# Side-chain changes in a minibinder against a DUF2383 protein

The starting design is a 64-residue minibinder that lays two helices against a mostly helical face of a DUF2383 domain-containing protein from Cytophagales.

Target sequence: MKFPSLSQLKKELAYHSEKELIELIAELSKFSRDNKAYLFFKLHEKDNPGLFLEMAKEELELEFQKANTQHGYYAKKSAQAIRRKMNKLLKLNKKKEDQAELILFFCERLKEYGYLAHRHPVIQHLYEIQIRKAEKLISGLHEDLQYDFQEKMRELA

Starting binder: NEKIKKIMEIMDDMYDAEPGFQEDVEDVLENGDGNGDDIEDLLEMFLRFLERSLQKIVEILRQQ

In silico complex, binder last:
Amino acid sequence: MKFPSLSQLKKELAYHSEKELIELIAELSKFSRDNKAYLFFKLHEKDNPGLFLEMAKEELELEFQKANTQHGYYAKKSAQAIRRKMNKLLKLNKKKEDQAELILFFCERLKEYGYLAHRHPVIQHLYEIQIRKAEKLISGLHEDLQYDFQEKMRELA
Amino acid sequence: NEKIKKIMEIMDDMYDAEPGFQEDVEDVLENGDGNGDDIEDLLEMFLRFLERSLQKIVEILRQQ
């Protein structure tokens, strides 16, 4: 199935009334939970600039609190599952500073909840990947913002 | 057999890590600003993980 370009879609949407567009957006929100979350974030991000980080950090924290980290196998499975949830959240916000902060929060929680103490190869590899991803995001930020991250990176690396 | 059990656990871990590597590569490609350096870094890190895993298997085999 071939789909039109974004430019052509915009032209077609312009023929619809405001009421018709609201209904179409509502249908998109019903189509997937990710679409609904994305719309919610976009509608409120201007009035609440900390909304993404507050919501994302709380969601990850709940997952960390539920995890069984007493055994290396379960810690591995938990870390992989929480990483997948974090990656879904990162799709909602492409601001590099917010993404870096969430990734570093995830790394900090892995450390504080004892995941790294197992010295499990898969967990260590997963951690190293996230640290590298955060480093690349931070390197693309304005110099003032890069400076704000330097101490946290040193503590986690 | 304890040796075989340890080796199979290492092999399972290598197998479990491969989907994460694929997901990381797909994320770089989807964002549209990924470049060859980012993918090369991911590959190098994954290959180093595999190398360490294989070295551990060799060490286990040499214990007798």
């Amino acid at each position: 199935m071939k789909f039109p370009s974004l430019s052509q879609l915009k032209k077609e949407l312009a023929y619809h009334s405001e009421k018709e567009l609201i209904e179409l957006i509502a249908e998109l929100s019903k189509f997937s939970r990710d679409n609904k979350a994305y719309l919610f974030f976009k509608l409120h991000e201007k009035d609440n600039p900390g909304l993404f980080l507050e919501m994302a950090k709380e969601e990850l924290e709940l997952e960390f609190q539920k995890a069984n980290t007493q055994h290396g196998y379960y810690a591995k499975k938990s870390a992989q599952a929480i990483r997948r949830k974090m990656n879904k959240l990162l799709k909602l916000n492409k601001k590099k500073e917010d993404q870096a902060e969430l990734i570093l929060f995830f790394c900090e929680r892995l450390k504080e909840y004892g995941y790294l103490a197992h010295r499990h190869p898969v967990i260590q590899h997963l951690y190293e990947i996230q640290i590298r991803k955060a480093e690349k995001l931070i390197s693309g930020l304005h110099e003032d913002l890069q400076y704000d991250f330097q101490e946290k990176m040193r503590e986690l690396a | 057999n304890e040796k075989i059990k340890k080796i199979m656990e290492i092999m399972d871990d290598m197998y479990d890590a491969e989907p994460g590597f694929q997901e990381d590569v797909e994320d770089v490609l989807e964002n549209g600003d990924g470049n060859g350096d980012d993918i090369e870094d991911l590959l190098e890190m994954f290959l180093r993980f595999l190398e360490r895993s294989l070295q551990k298997i060799v060490e286990i085999l040499r214990q007798q």

Every structure here is a model, and every gain, loss or tie is a computational estimate rather than a measurement. Residues numbered above 64 always belong to the target, and the rest to the binder.

On binder helix 1, Asp13 and Asp16 form salt bridges with the target's Lys76, and Asp13 also touches Val122. Glu23 and Asp24 pair with Arg83, and Asn31 hydrogen-bonds to Lys94 in a target loop.

On helix 2, Phe49 rests against Pro121, Val122 and His125, Met45 against Glu128, Ile129 and Arg132, and Leu42 against Ile129. Asp38 pairs with Lys136, Asp41 with Arg132 and Lys136, and Arg52 with Glu128.

Each mutant is built on and compared with the baseline, meaning the best design so far.

## D13P

D13P gives a large predicted loss, and the mutant cannot be placed reliably on the target. Proline removes the carboxylate that paired with Lys76. It also lacks the backbone NH that a helix needs, so it may distort helix 1 as well.

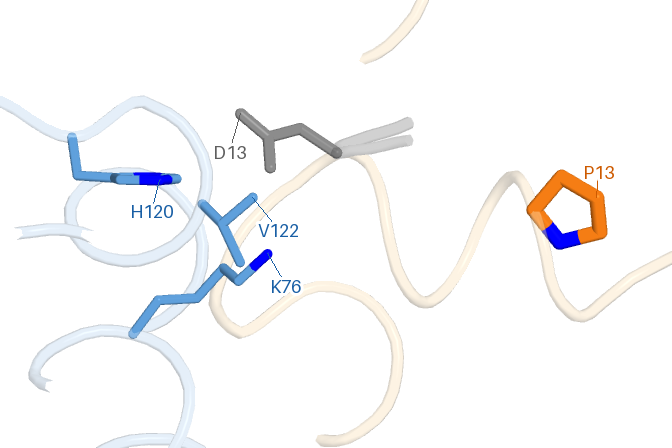
D13P overlaid on the earlier pose, with the old side chain gray, the new one orange and target residues Lys76, His120 and Val122 blue. Each close-up shows one of several predicted models, with close polar atoms joined by dashes; the discussion ignores those that don't recur across predictions.

## F46L

With F46L, computed binding goes down sharply and the docking becomes uncertain. Phe46 on helix 2 only grazes the target's His125, so direct contacts don't explain the drop. The ring may support the binder's own packing in this sequence.

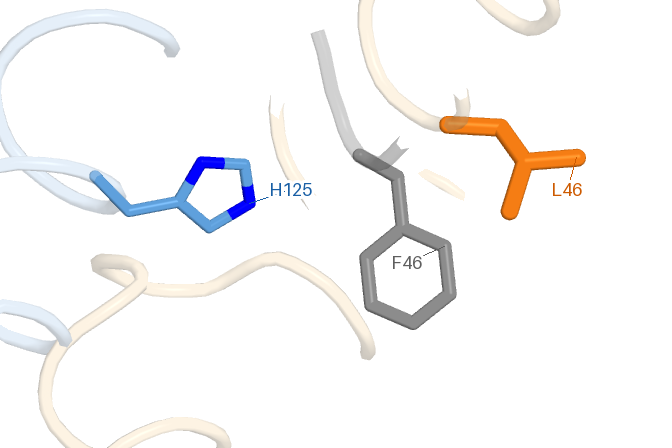
F46L overlaid on the earlier pose, beside target His125.

## F49H

The F49H mutant ranks worse. Histidine still lies against Pro121, Val122 and His125, and the binder's Gly20 gains a backbone hydrogen bond to Arg83. A more polar ring is probably a poorer match for this largely nonpolar patch.

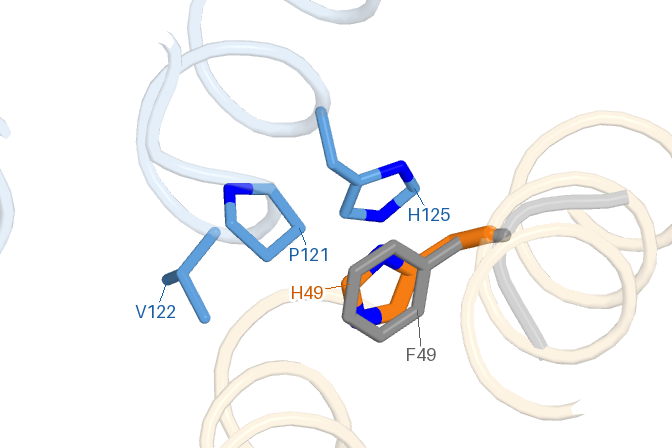
F49H with target Pro121, Val122 and His125.

## D24E + M45I + F46W + F49R

Predicted affinity decreases steeply for D24E + M45I + F46W + F49R, leaving no trustworthy complex. Arginine puts a charge where Phe49 met nonpolar surface, and branched isoleucine has less reach than Met45. Either could hurt, but neither is separated from the other changes.

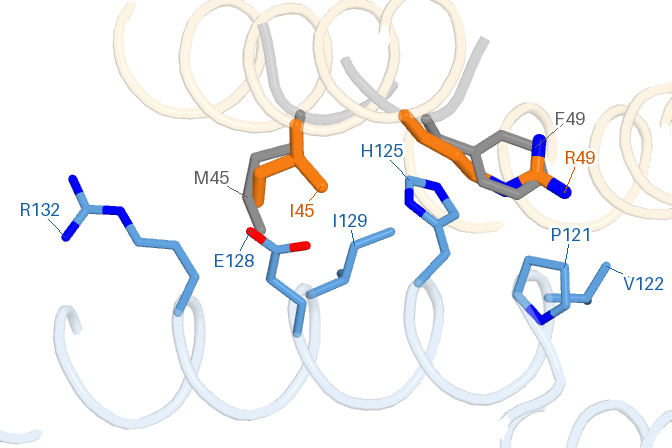
M45I and F49R with target Pro121, Val122, His125, Glu128, Ile129 and Arg132.

## F49M

F49M leaves computed binding about level, so the baseline stays. Methionine covers the same patch as the ring, suggesting that a flexible hydrophobe can stand in here. Elsewhere, Asp13 trades Val122 for a hydrogen bond to His120, Asp41 loses its salt bridge to Lys136, and Leu42 leaves Ile129.

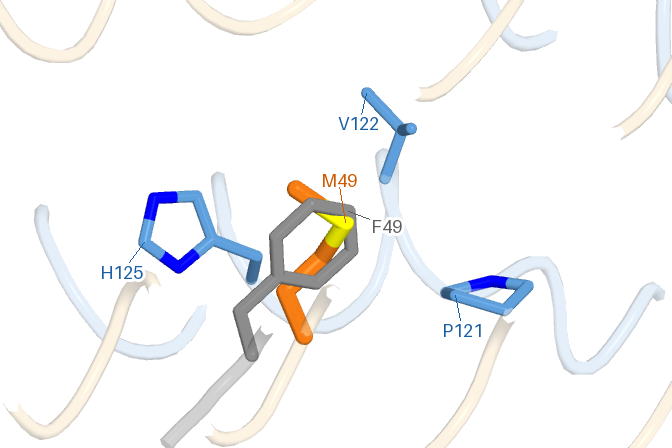
F49M with target Pro121, Val122 and His125.

## A17V

A17V brings a predicted gain and becomes the baseline. Ala17 on helix 1 had no consistent contact with the target, whereas valine reaches Val122 and His125. Its extra methyl groups plausibly fill space beside the patch that Phe49 covers. The binder's Asp16 also gains a salt bridge to Lys77, while Arg52 loses its link to Glu128.

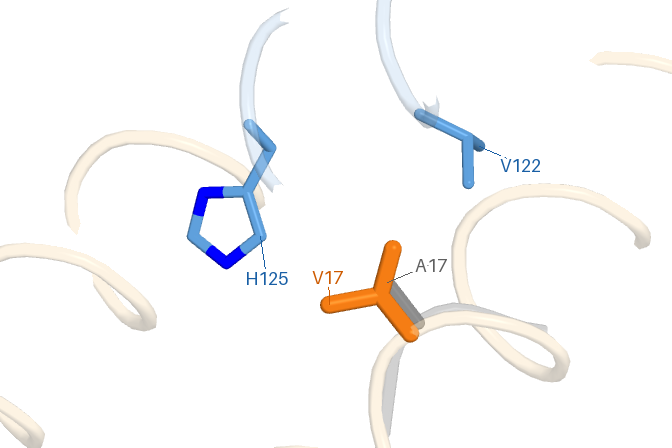
A17V with target Val122 and His125.

## K56I

Predicted affinity decreases with K56I. Lys56 on helix 2 only brushes Pro121, and isoleucine finds no lasting partner, though the Gly20 backbone picks up Arg83. The contacts explain little, but an exposed hydrophobe may suit this spot less well than lysine.

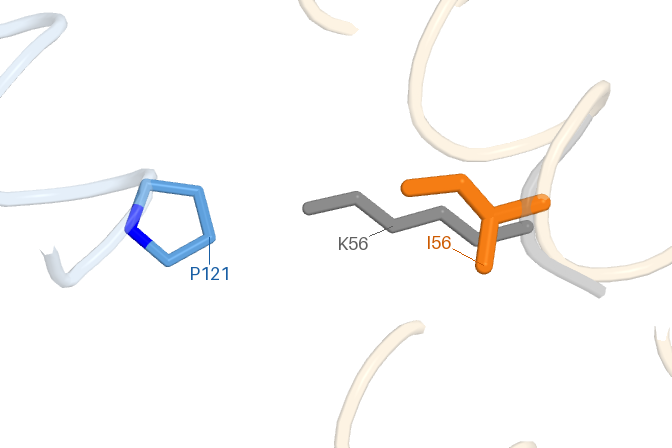
K56I near target Pro121.

## D24E

On its own, D24E is predicted to be neutral and is not kept. In this baseline, Asp24 on helix 1 makes only glancing contact with Arg83 and Ile129. The longer glutamate pairs with Arg83 and Lys133, hydrogen-bonds to Gln130 and leans on Ile129. The cost of desolvating and ordering a flexible charged side chain may cancel those benefits.

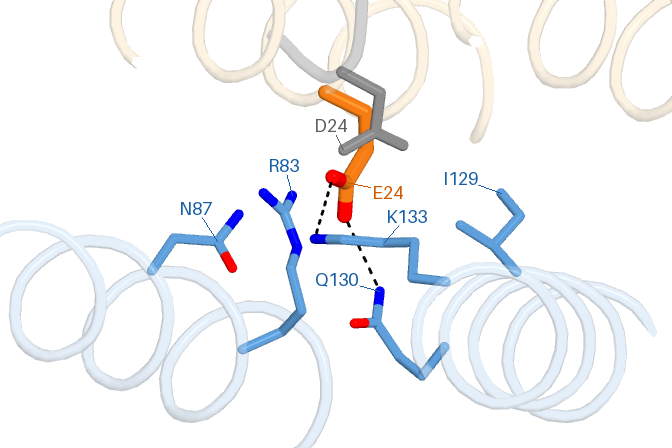
D24E with target Arg83, Asn87, Ile129, Gln130 and Lys133.

## D41E

Computed binding goes up with D41E, which joins A17V in the baseline. Glutamate keeps the salt bridges to Arg132 and Lys136, perhaps with easier geometry, although it packs less against Lys136. Over on helix 1, Asp12 gains a salt bridge to Lys77 and Asp16 settles against that lysine, so the benefit may not be purely local.

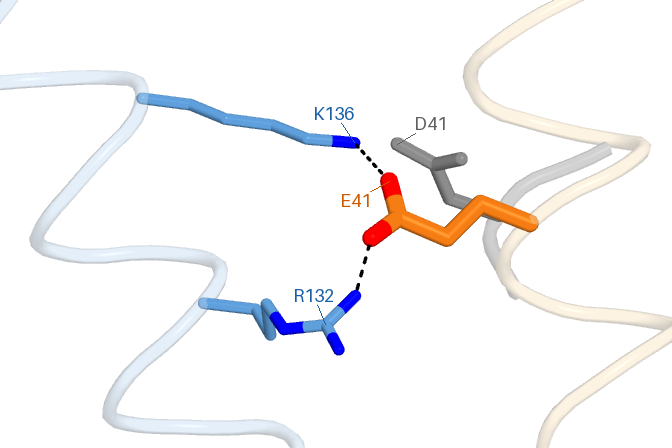
D41E with target Arg132 and Lys136.

## D12E + D38E + E41W + L42R

The combination D12E + D38E + E41W + L42R ranks worse. Trp41 spreads over Ile129, Arg132, Lys133 and Lys136 but cannot form salt bridges, and Arg42 brings a positive charge close to Lys133. Glu38 loses its pairing with Lys136, and Glu12 holds Lys76 but not Lys77. A poorer charge match is a likely cause, though no single change can be blamed.

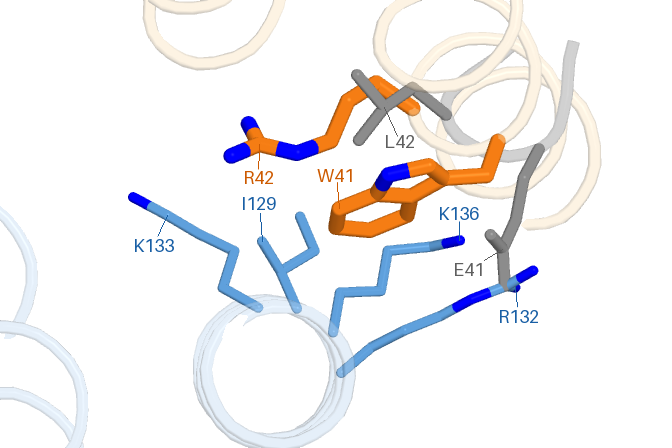
E41W and L42R with target Ile129, Arg132, Lys133 and Lys136.

## M45Q

M45Q produces a predicted loss. Methionine lay across Glu128, Ile129 and Arg132, while glutamine keeps only Ile129. The side chains are similar in length, so the polar amide probably sits less comfortably against the carbon-rich parts of these residues. The target's Lys133 also switches partners from Asp24 to Asp27.

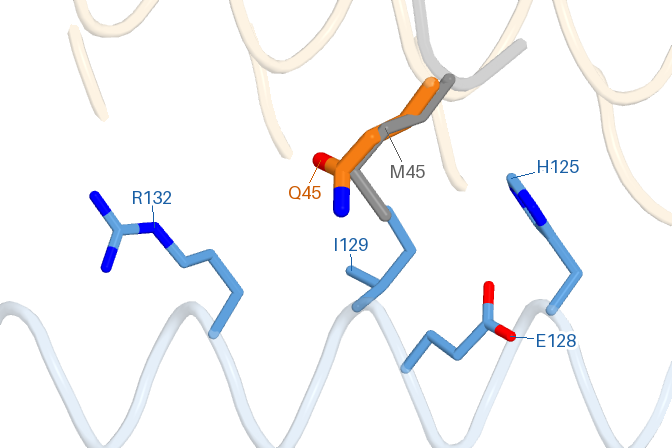
M45Q with target His125, Glu128, Ile129 and Arg132.

## D13W + V17W + E23Q + D38E

For D13W + V17W + E23Q + D38E, computed binding falls a long way and no dependable pose emerges. The acids that paired with Lys76 and Arg83 from positions 13 and 23 are gone, and a bulky indole replaces the compact Val17. Lost charge and crowding are both plausible causes.

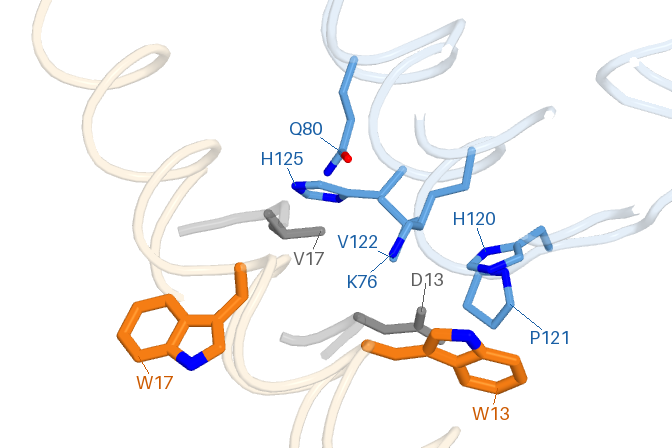
D13W and V17W with target Lys76, Gln80, His120, Pro121, Val122 and His125.

## D12E + E41P + L42M + K56L

A large predicted loss follows D12E + E41P + L42M + K56L. Pro41 touches Arg132 but gives up the salt bridges and may bend helix 2. Glu12 loses Lys76 and Lys77, and the binder's Val17 slips off His125. Met42 does meet Ile129, while Leu56 has no stable partner. The proline is a natural suspect, but it is not isolated here.

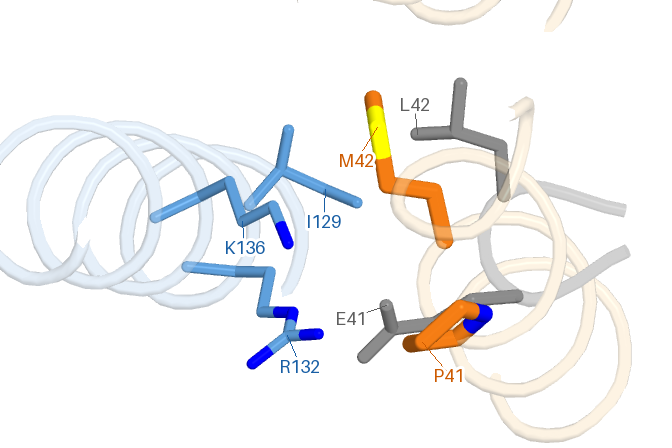
E41P and L42M with target Ile129, Arg132 and Lys136.

## G20I

G20I ranks about even and is not adopted. Gly20 on helix 1 hardly reaches Arg83, whereas isoleucine nestles against Gln80, Arg83 and Leu126. Glu23 and Asp24 gain salt bridges to Arg84 and Arg83, respectively. However, Asp12 and Asp16 lose contacts with Lys77, and Asp16 loses a backbone hydrogen bond with Gln80, which may offset the new packing.

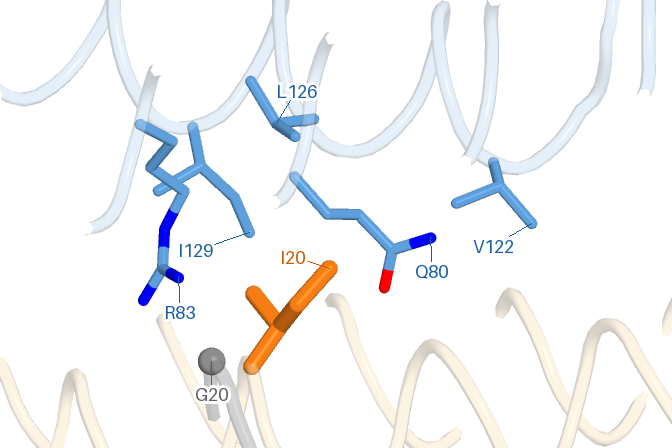
G20I with target Gln80, Arg83, Val122, Leu126 and Ile129.

## F49M with Val17 and Glu41 present

On this baseline, F49M decreases predicted affinity sharply, and the binder has no well-defined placement. The same change was neutral in the starting design. Val17 now shares Val122 and His125 with position 49, so that packing may depend more on a rigid ring, although no reliable structure confirms it.

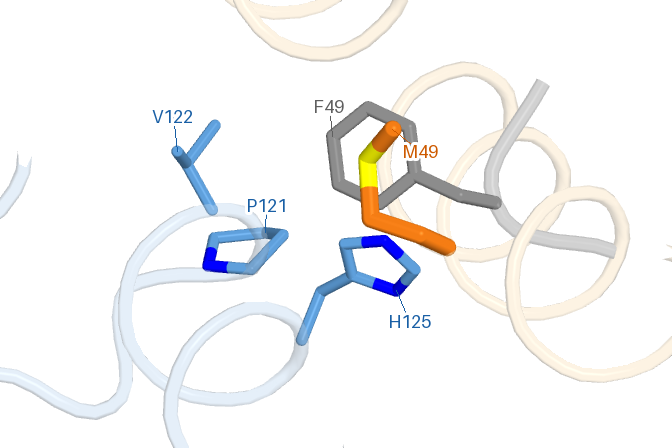
F49M with target Pro121, Val122 and His125.

## V17T + G20Y + E41Y + F46V

V17T + G20Y + E41Y + F46V ranks far worse, with no convincing docked structure. Threonine brings a hydroxyl to the Val122 patch, Tyr20 adds considerable bulk, Tyr41 removes the charge facing Arg132 and Lys136, and Val46 is much smaller than phenylalanine. Their effects can't be disentangled.

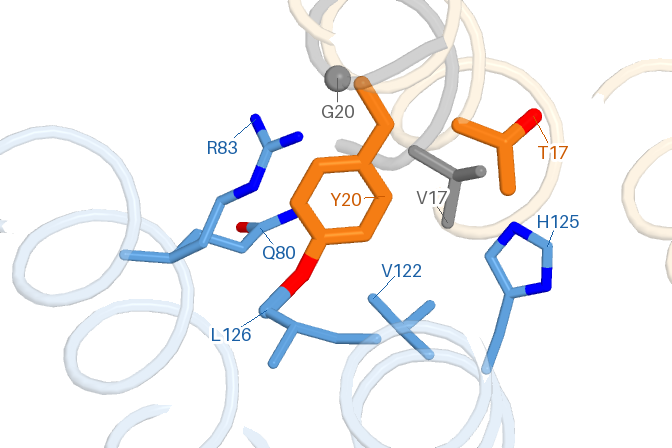
G20Y and V17T with target Gln80, Arg83, Val122, His125 and Leu126.

## K6E + P19Q + G20I + F46L

Predicted affinity increases with K6E + P19Q + G20I + F46L, and the whole set enters the baseline. Ile20 sits against Gln80 and Leu126, Asp16 rearranges its contacts with Gln80, and Glu23 packs against Arg84, while Asp24 loses Lys133. Positions 6 and 19 have no persistent target contact before or after, and Leu46 only grazes His125, as phenylalanine did.

Alone on earlier baselines, G20I was neutral and F46L was a large predicted loss, so context matters. Removing Pro19 may let helix 1 accommodate isoleucine, and Glu6 makes the binder more negative opposite a basic surface. Neither idea is tested separately.

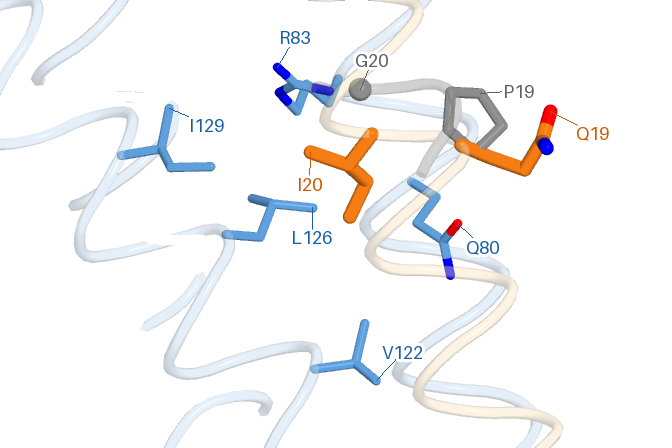
G20I and P19Q with target Gln80, Arg83, Val122, Leu126 and Ile129.

## E41D

The reversion E41D makes little difference to computed binding, and Glu41 stays. Aspartate holds Lys136 but no longer pairs with Arg132. Glutamate's earlier advantage therefore seems to depend on the surrounding sequence.

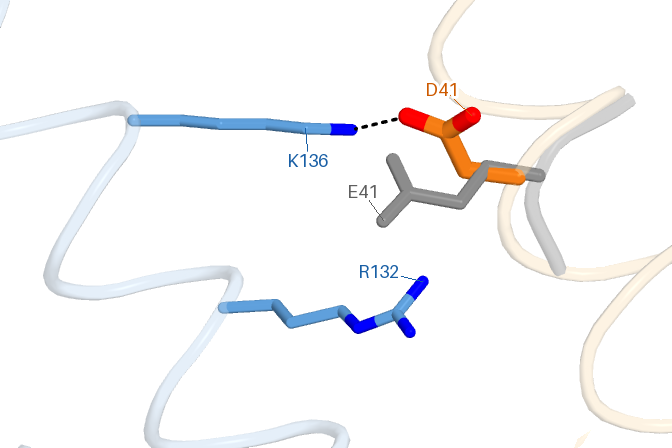
E41D with target Arg132 and Lys136.

## F49W

F49W is a predicted tie, so Phe49 remains. Tryptophan covers Pro121, Val122 and His125 and adds a hydrogen bond to the Pro121 backbone. The patch appears to accept a larger ring without rewarding it.

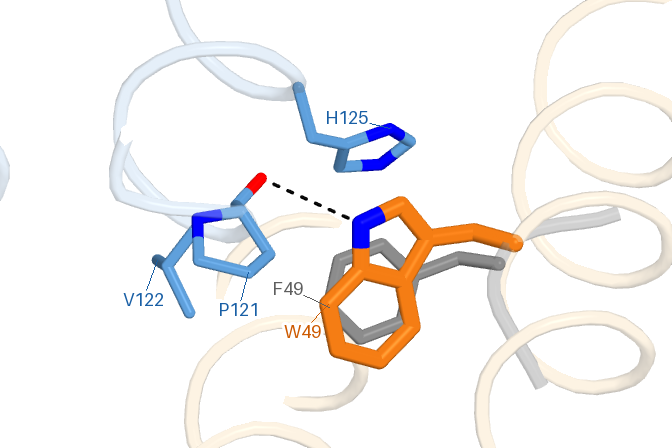
F49W with target Pro121, Val122 and His125.

## The resulting design

The best design carries K6E + A17V + P19Q + G20I + D41E + F46L. It ranks far better than the start, and its interface is modelled with confidence.

Final binder: NEKIKEIMEIMDDMYDVEQIFQEDVEDVLENGDGNGDDIEELLEMLLRFLERSLQKIVEILRQQ

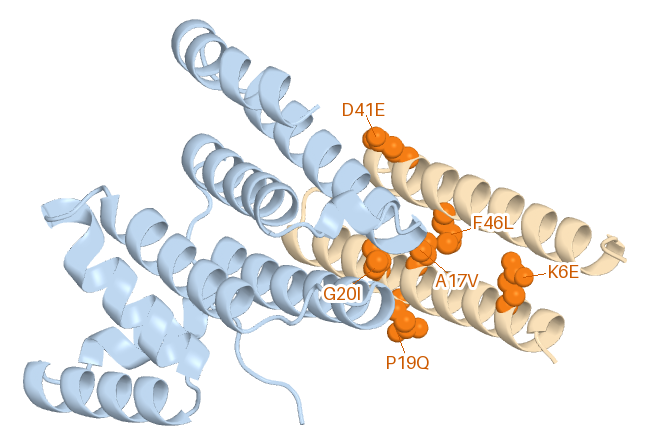
The whole final complex, with the target pale blue, the binder pale orange and the side chains that differ from the start as orange spheres.

## What this target wants

The predictions favor a hydrophobic center. Binder position 17 does well with a compact valine against Val122 and His125. Position 45 prefers methionine to glutamine across Glu128, Ile129 and Arg132. Position 49 is safest as phenylalanine or tryptophan over Pro121, Val122 and His125, since histidine ranks worse and methionine depends on the background. Ile20 extends the packing to Gln80 and Leu126, but features in a predicted gain only alongside other changes.

Around that center, the models favor acids facing the target's lysines and arginines. Binder Asp12, Asp13 and Asp16 serve the Lys76 and Lys77 region, Glu23 and Asp24 the Arg83 and Arg84 region, and Asp38 and Glu41 the Arg132 and Lys136 region. Asp27 and Glu30 add links to Lys133 and Lys91. Position 41 fares best as an acid, with glutamate at least matching aspartate.

The predictions argue against introducing proline into the helices or making the center more polar. Combined mutants also caution, less directly, against replacing interface acids with aromatics or putting positive charge near Lys133. Extra contacts alone do not guarantee a predicted gain, and a change needs rechecking whenever the sequence around it changes.